Student: The target is a STAS/SEC14 domain-containing protein from Stappiaceae: MIEHLTSFPDYVVAVRASGEVTRADYVQTVVPAAEAAMAKHIKVRVLIQIEDDANPSMGLILEDAVFGTRHLMSWGRIAIVSDADWVKRAYAFIRPIMPFELKLFSKAEAEEARVWITEDETAGNG

The starting design is a minibinder: SNEEIIELLEELIEESKKLRKKYIKKAKNSGKDSERIKKVIKTLKIMIKFARFFIKFIKKENQ

How does it sit?

Tutor: Every structure and binding outcome here is computed, not measured. The binder's first helix lays Ile5, Leu8, Leu9 and Leu12 along target Met58, Leu62, Ala65 and Val66. Its Glu4 pairs with target Arg23, and Glu11 and Glu15 with target Arg70. From the second helix, Lys39 and Thr43 hydrogen-bond to the target backbone around Ile97.

Student: Binder Glu11 and Glu15 both form salt bridges to target Arg70. Is E11D+E15R a stronger binder than the starting design?

Tutor: No, it is predicted to be weaker. Both bridges vanish: the shorter Asp11 only grazes target Val66, and Arg15 puts a positive charge beside Arg70. Lost attraction and added repulsion probably both contribute.

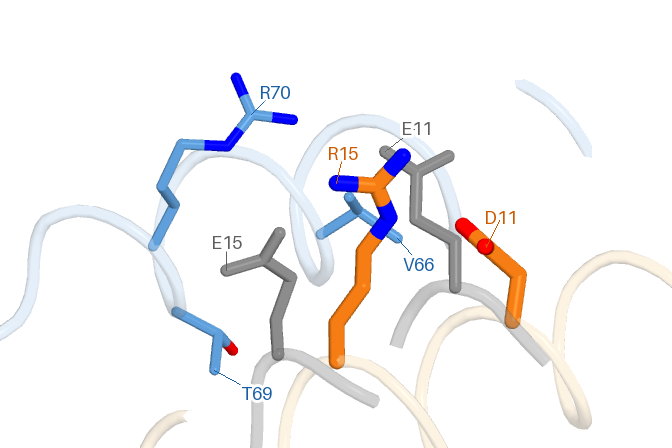
E11D+E15R near target Val66, Thr69 and Arg70, with old side chains gray, new ones orange and target residues blue. These views use one predicted model apiece and draw its polar contacts as dashes; the text goes by what most predictions agree on, which may be fewer bonds.

Student: Binder Glu4 pairs with target Arg23, Leu9 rests on target Leu62, and Lys26 brushes target Met73. What does E4R+L9F+K26M do to affinity?

Tutor: Nothing meaningful, as modelled. Arg4 faces the like charge of Arg23 but finds a salt bridge with target Glu63, which may compensate. Phe9 still covers Leu62, and Met26 makes no lasting contact.

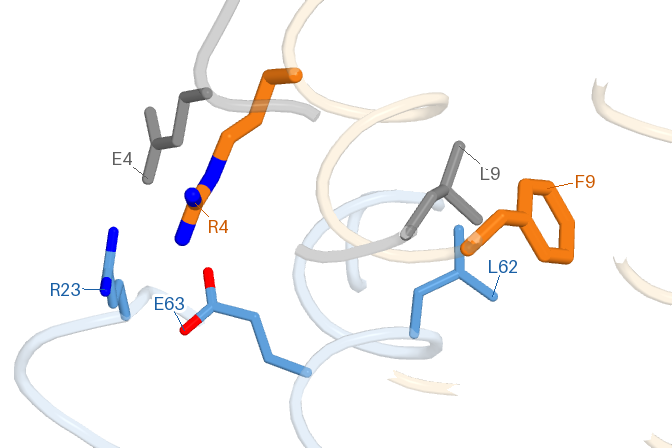
E4R and L9F near target Arg23, Leu62 and Glu63.

Student: Would E15D+L19A hurt the grip? Binder Glu15 pairs with target Arg70, and Leu19 leans on target Leu72.

Tutor: No, binding is expected to hold steady. Asp15 keeps the salt bridge, while Ala19 loses touch with the target. Charge seems to matter more than length at position 15.

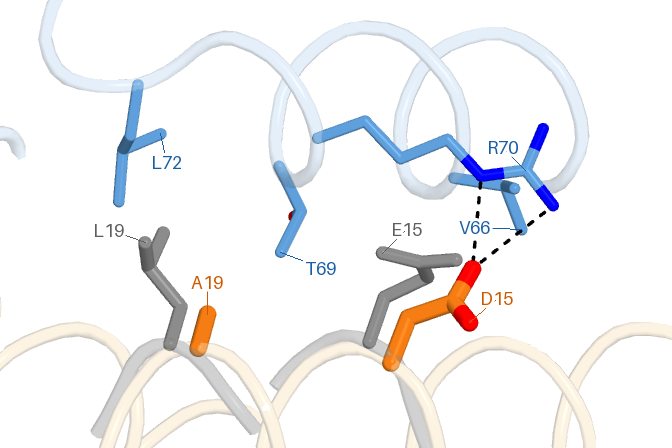
E15D+L19A near target Val66, Thr69, Arg70 and Leu72.

Student: Binder Leu8 nestles among target Arg23, Gly59, Leu62 and Glu63, and Glu11 meets target Val66 and Arg70. Does L8I+E11P bind more strongly?

Tutor: No, the prediction is weaker. Ile8 retains only Leu62, and Pro11 loses its predecessor's contacts. Proline tends to disrupt helices and isoleucine branches closer to the backbone than leucine, so either swap could be responsible.

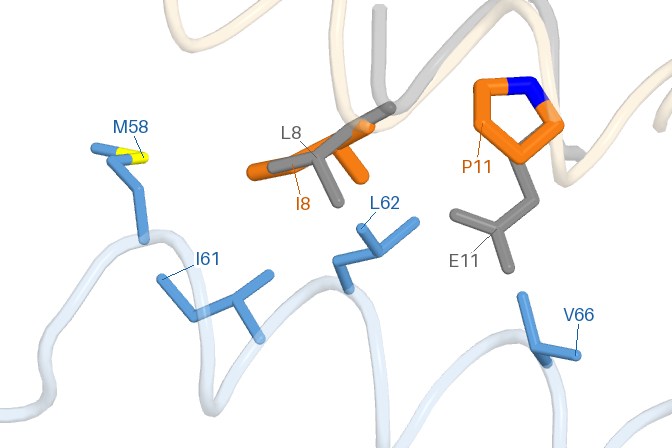
L8I+E11P near target Met58, Ile61, Leu62 and Val66, with the old binder laid onto the new pose.

Student: Binder Arg36 hydrogen-bonds to the backbone of target Pro99 and lies near target Lys43. How does R36S affect affinity?

Tutor: Predicted affinity hardly moves. Ser36 has no stable contact, so a hydrogen bond and a charge repulsion disappear together, perhaps cancelling out.

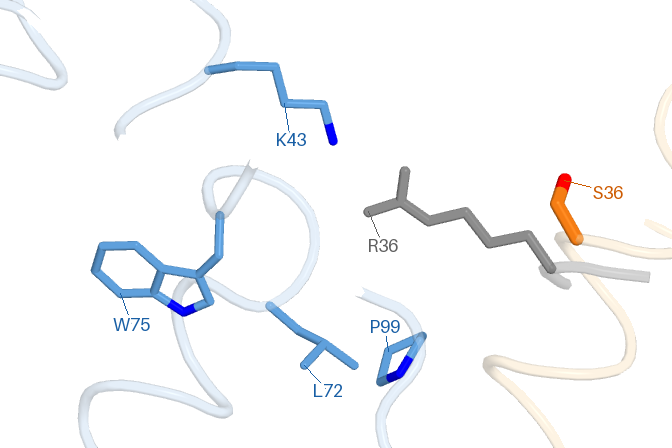
R36S near target Lys43, Leu72, Trp75 and Pro99.

Student: Binder Lys22 has no regular partner, and Leu44 just grazes target Thr69. Would K22I+L44Y loosen the grip?

Tutor: No, the modelled grip stays about the same. Ile22 remains off the interface. Tyr44 hydrogen-bonds to the Thr69 backbone and presses on Thr69 and target Leu72, but binder Leu19 loses Leu72, so contacts may simply be traded.

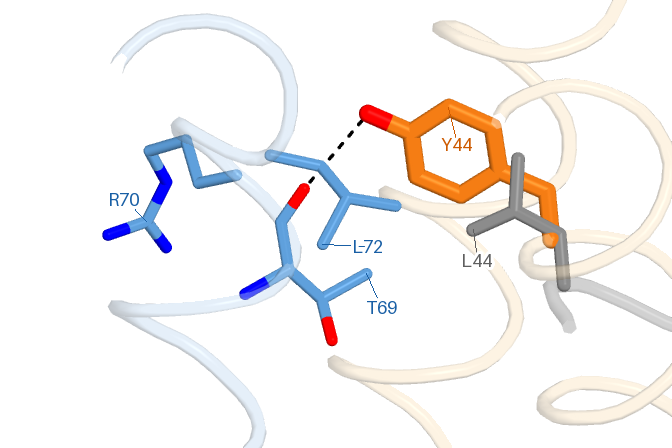
L44Y near target Thr69, Arg70 and Leu72.

Student: Binder Leu8 sits by target Leu62, Glu15 pairs with target Arg70, and Lys39 holds target Pro96 through Pro99. Is L8S+E15Y+K39M stronger?

Tutor: No, it is predicted to be far weaker, with no reliable placement on the target. The swaps remove a hydrophobic side chain, an acid and a hydrogen-bond donor at once, so this step cannot apportion the loss.

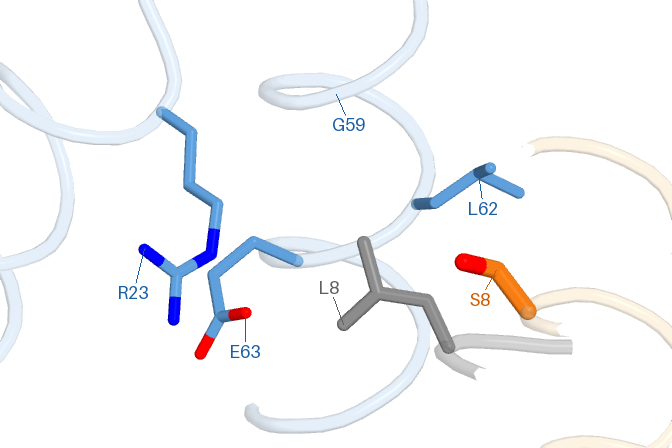
L8S near target Arg23, Gly59, Leu62 and Glu63.

Student: Binder Leu9 lies against target Leu62. What does L9Q do to affinity?

Tutor: It lowers the predicted affinity. Gln9 still reaches Leu62, but a polar amide probably suits that greasy surface poorly. That fits the earlier tolerance of phenylalanine here.

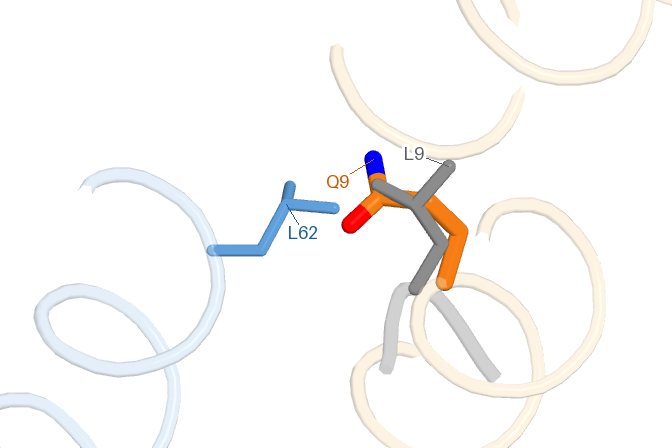
L9Q beside target Leu62.

Student: Would E15Y alone, replacing a binder acid paired with target Arg70, hurt the grip?

Tutor: Yes, computed binding falls sharply. Tyr15 lies against Arg70 but cannot form the salt bridge. Since the aspartate variant held steady and the arginine variant fell, position 15 appears to need negative charge. This swap could also account for much of the loss in L8S+E15Y+K39M.

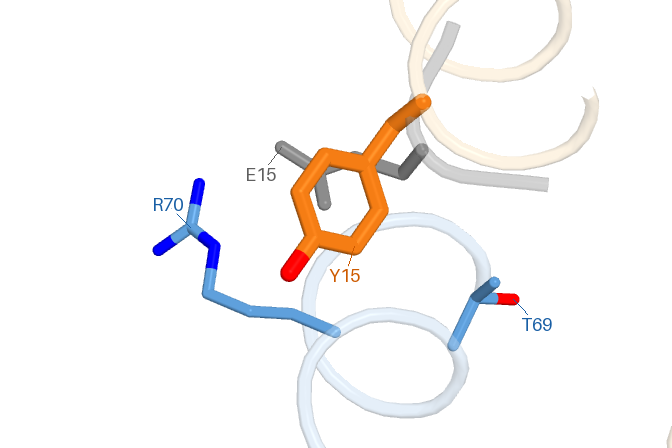
E15Y near target Thr69 and Arg70.

Student: Binder Phe54 only brushes target Met58. Is F54L a stronger binder?

Tutor: No, the two are predicted to be equivalent. Leu54 makes no consistent contact, and so light a touch was probably worth little.

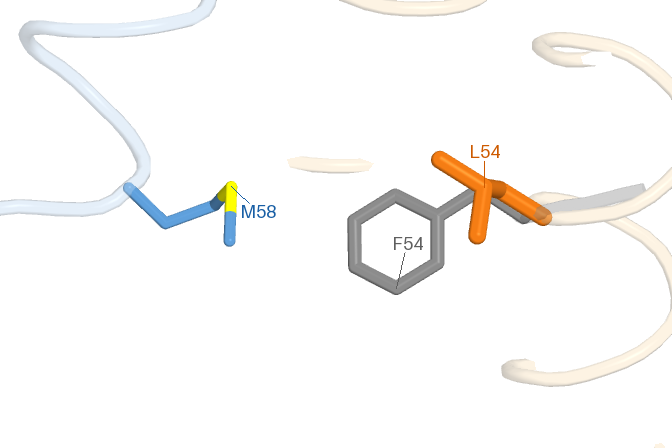
F54L near target Met58.

Student: Binder Arg36 bonds to the target Pro99 backbone near target Lys43, and Val40 rests on Pro99. What does R36Q+V40A do to affinity?

Tutor: It raises the predicted affinity, making this the best design so far, and both swaps carry forward. Gln36 keeps the hydrogen bond, sheds the repulsive charge, and settles against Pro99 and target Met73. Ala40 still touches Pro99. Keeping the bond that serine lost may explain the gain, though Ala40 could share the credit.

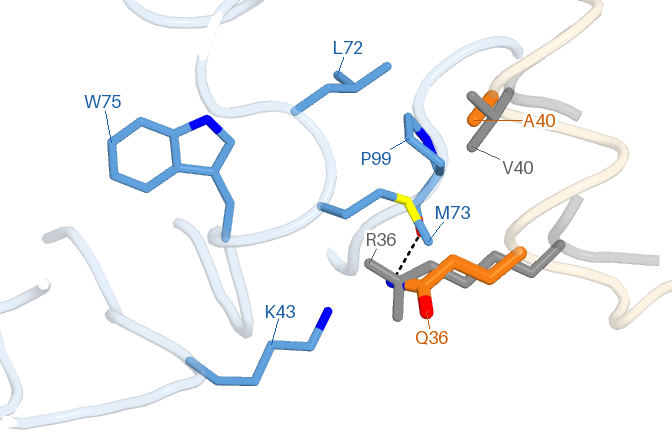
R36Q+V40A near target Lys43, Leu72, Met73, Trp75 and Pro99.

Student: Now binder Leu19 touches target Thr69 and Arg70, Gln36 holds target Met73 and Pro99, and Phe54 meets target Met58. Would L19S+Q36L+F54W hurt the grip?

Tutor: Yes, the prediction is weaker than the best design so far. Ser19 and Leu36 only skim their partners, and Trp54 drifts off Met58. Leucine cannot make glutamine's hydrogen bond, one plausible cost among several.

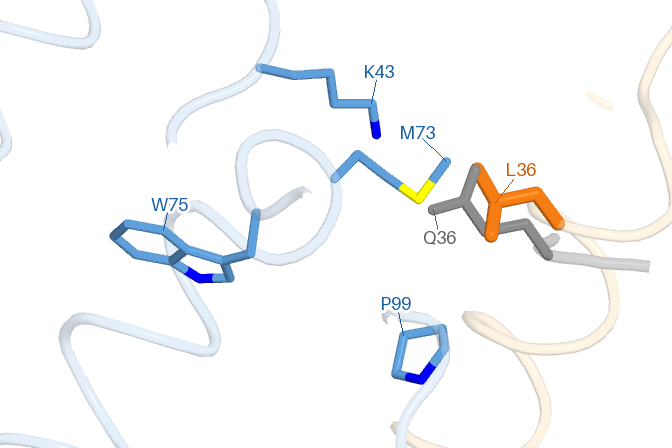
Q36L near target Lys43, Met73, Trp75 and Pro99.

Student: Binder Ser16 grazes target Thr69, Gln36 bonds to target Pro99, and Ile46 sits on target Ile97. Is S16D+Q36I+I46F stronger?

Tutor: No, it is modelled as much weaker, and no dependable binding arrangement emerges. A charge near the interface, a lost hydrogen bond and a bulky ring are all suspects.

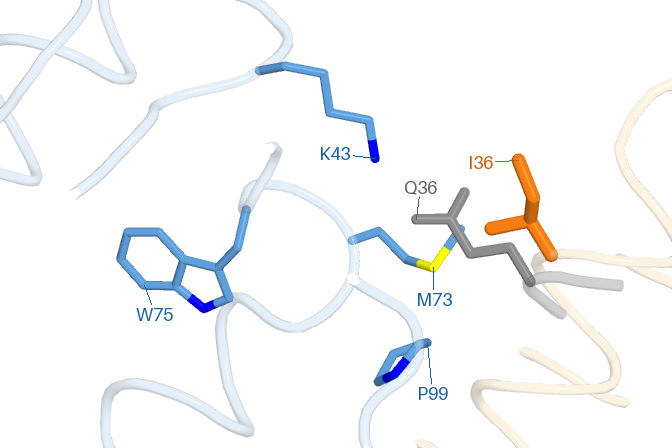
Q36I near target Lys43, Met73, Trp75 and Pro99.

Student: Binder Glu11 meets target Val66 and Arg70, while Leu12 covers target Ala65, Val66 and Thr69. What does E11P+L12I do to affinity?

Tutor: It lowers predicted affinity greatly, leaving the binder's position uncertain. Proline removes an acid and probably distorts the helix, while isoleucine may fit poorly next door. Their effects cannot be separated.

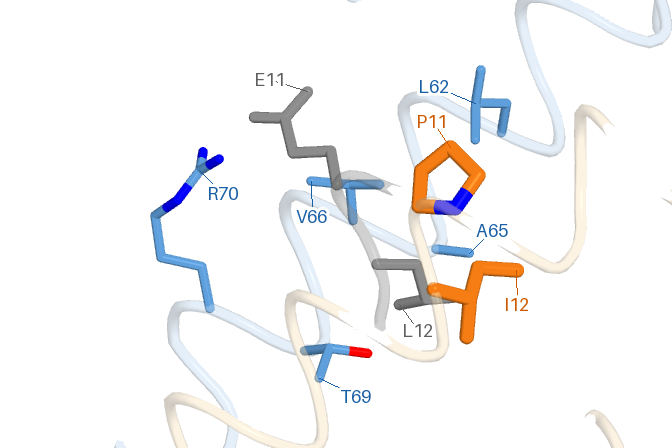
E11P+L12I near target Leu62, Ala65, Val66, Thr69 and Arg70.

Student: Would L12V+F54Y hurt the grip? Binder Leu12 spans target Ala65, Val66 and Thr69, and Phe54 rests on target Met58.

Tutor: Yes, the expected loss is large. Val12 keeps Ala65 and Val66 but falls short of Thr69, and Tyr54 leaves Met58. Since F54L was tolerated earlier, the shorter, branched valine is the likelier cause, though tyrosine is not cleared.

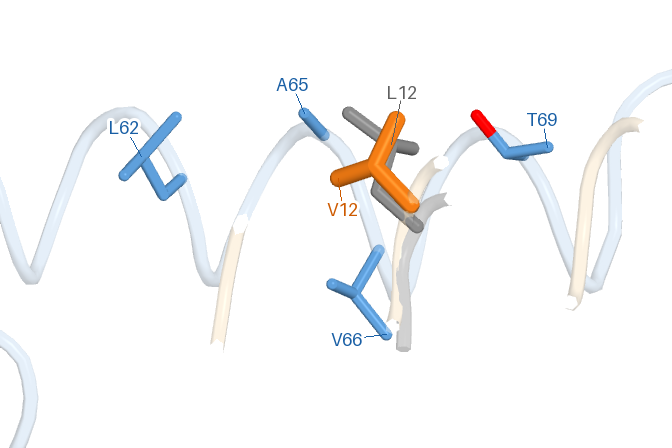
L12V near target Leu62, Ala65, Val66 and Thr69.

Student: Binder Ile5 lies on target Met58 and Leu62. Is I5D a stronger binder?

Tutor: Yes, it is predicted to be stronger, and it becomes the best design so far. Asp5 touches the same residues and gains no salt bridge, so the contacts do not explain the result. An acid near a helix's N-terminus can stabilize it, but that is conjecture here.

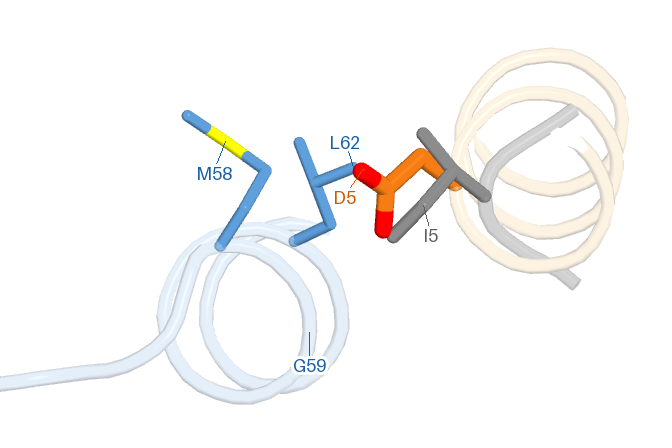
I5D near target Met58, Gly59 and Leu62.

Student: Binder Leu19 touches target Thr69 and Arg70, while Lys25 and Ala51 have no regular partners. What does L19V+K25A+A51S do to affinity?

Tutor: It raises the computed affinity, and all three swaps join the best design so far. Val19 sits on Arg70 and target Leu72, and binder Tyr23 now reaches Leu72 too. Ala25 and Ser51 stay off the target. A better fit around Leu72 may be the reason, but no swap is isolated and some contacts elsewhere are lost.

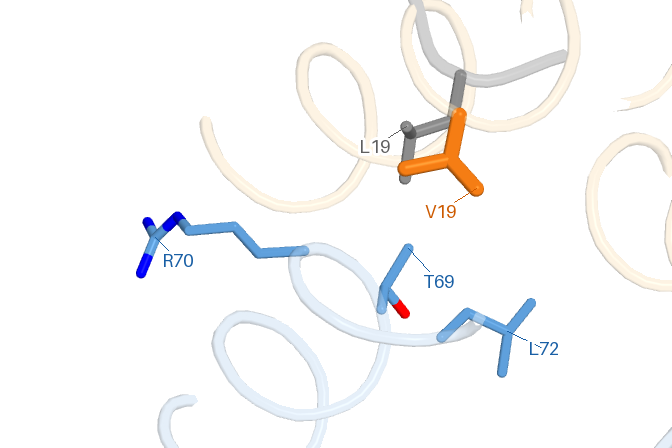
L19V near target Thr69, Arg70 and Leu72.

Student: Binder Leu12 still covers target Ala65, Val66 and Thr69. Would L12P hurt the grip?

Tutor: Yes, predicted binding drops steeply, with no trustworthy placement. Proline probably kinks the helix while removing central packing. Together with the isoleucine and valine variants, this suggests leucine's shape matters here.

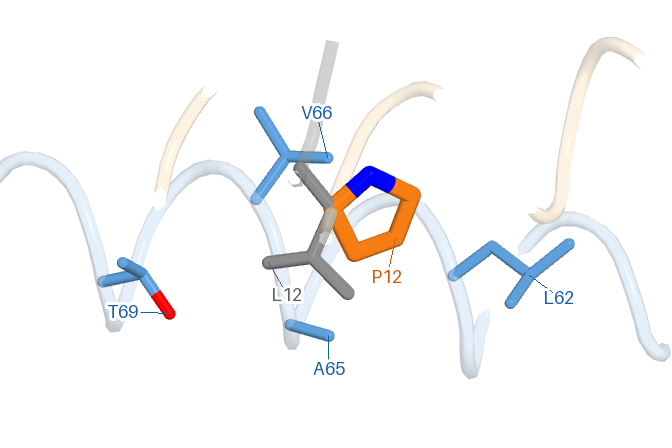
L12P near target Leu62, Ala65, Val66 and Thr69.

Student: Neither binder Lys18 nor Asn29 keeps a contact with the target. Is K18R+N29A stronger?

Tutor: No, it is modelled as equivalent. Arg18 merely brushes target Arg70 and Ala29 stays clear, so both positions seem peripheral.

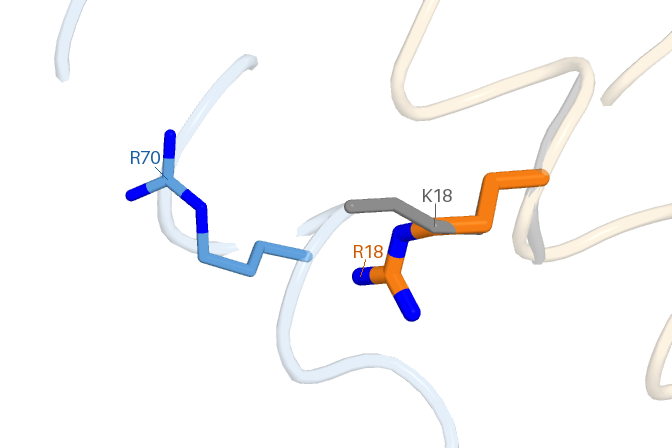
K18R near target Arg70.

Student: Which design comes out best overall?

Tutor: The one carrying I5D+L19V+K25A+R36Q+V40A+A51S. It is predicted to bind far better than the start, with a confidently modelled interface: SNEEDIELLEELIEESKKVRKKYIAKAKNSGKDSEQIKKAIKTLKIMIKFSRFFIKFIKKENQ

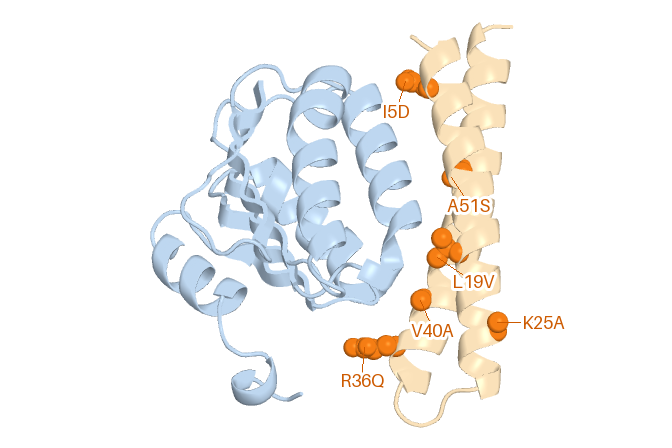
The whole final complex, with the target pale blue, the binder pale orange and side chains that differ from the start as orange spheres.

Student: So what does this target want from a binder?

Tutor: The predictions favor a hydrophobic stripe on an unbroken first helix: leucine at binder positions 8 and 12 and a nonpolar residue at 9, covering target Leu62, Ala65, Val66 and Thr69. They favor acids facing target Arg70, most clearly at binder position 15 and probably at 11. Aspartate is preferred to isoleucine at position 5, for unclear reasons.

Farther along, the best design places Val19 and Tyr23 on target Leu72. Its second helix keeps Lys39 and Thr43 bonded to the backbone of target Pro96 and Ile97, though neither is tested alone, and carries Gln36 and Ala40, which are favored as a pair.

The predictions argue against proline at binder position 11 or 12, isoleucine or valine at 12, glutamine at 9, and tyrosine or arginine at 15. Leucine and isoleucine at 36 also look unpromising, although, like several of these, they appear only alongside other swaps.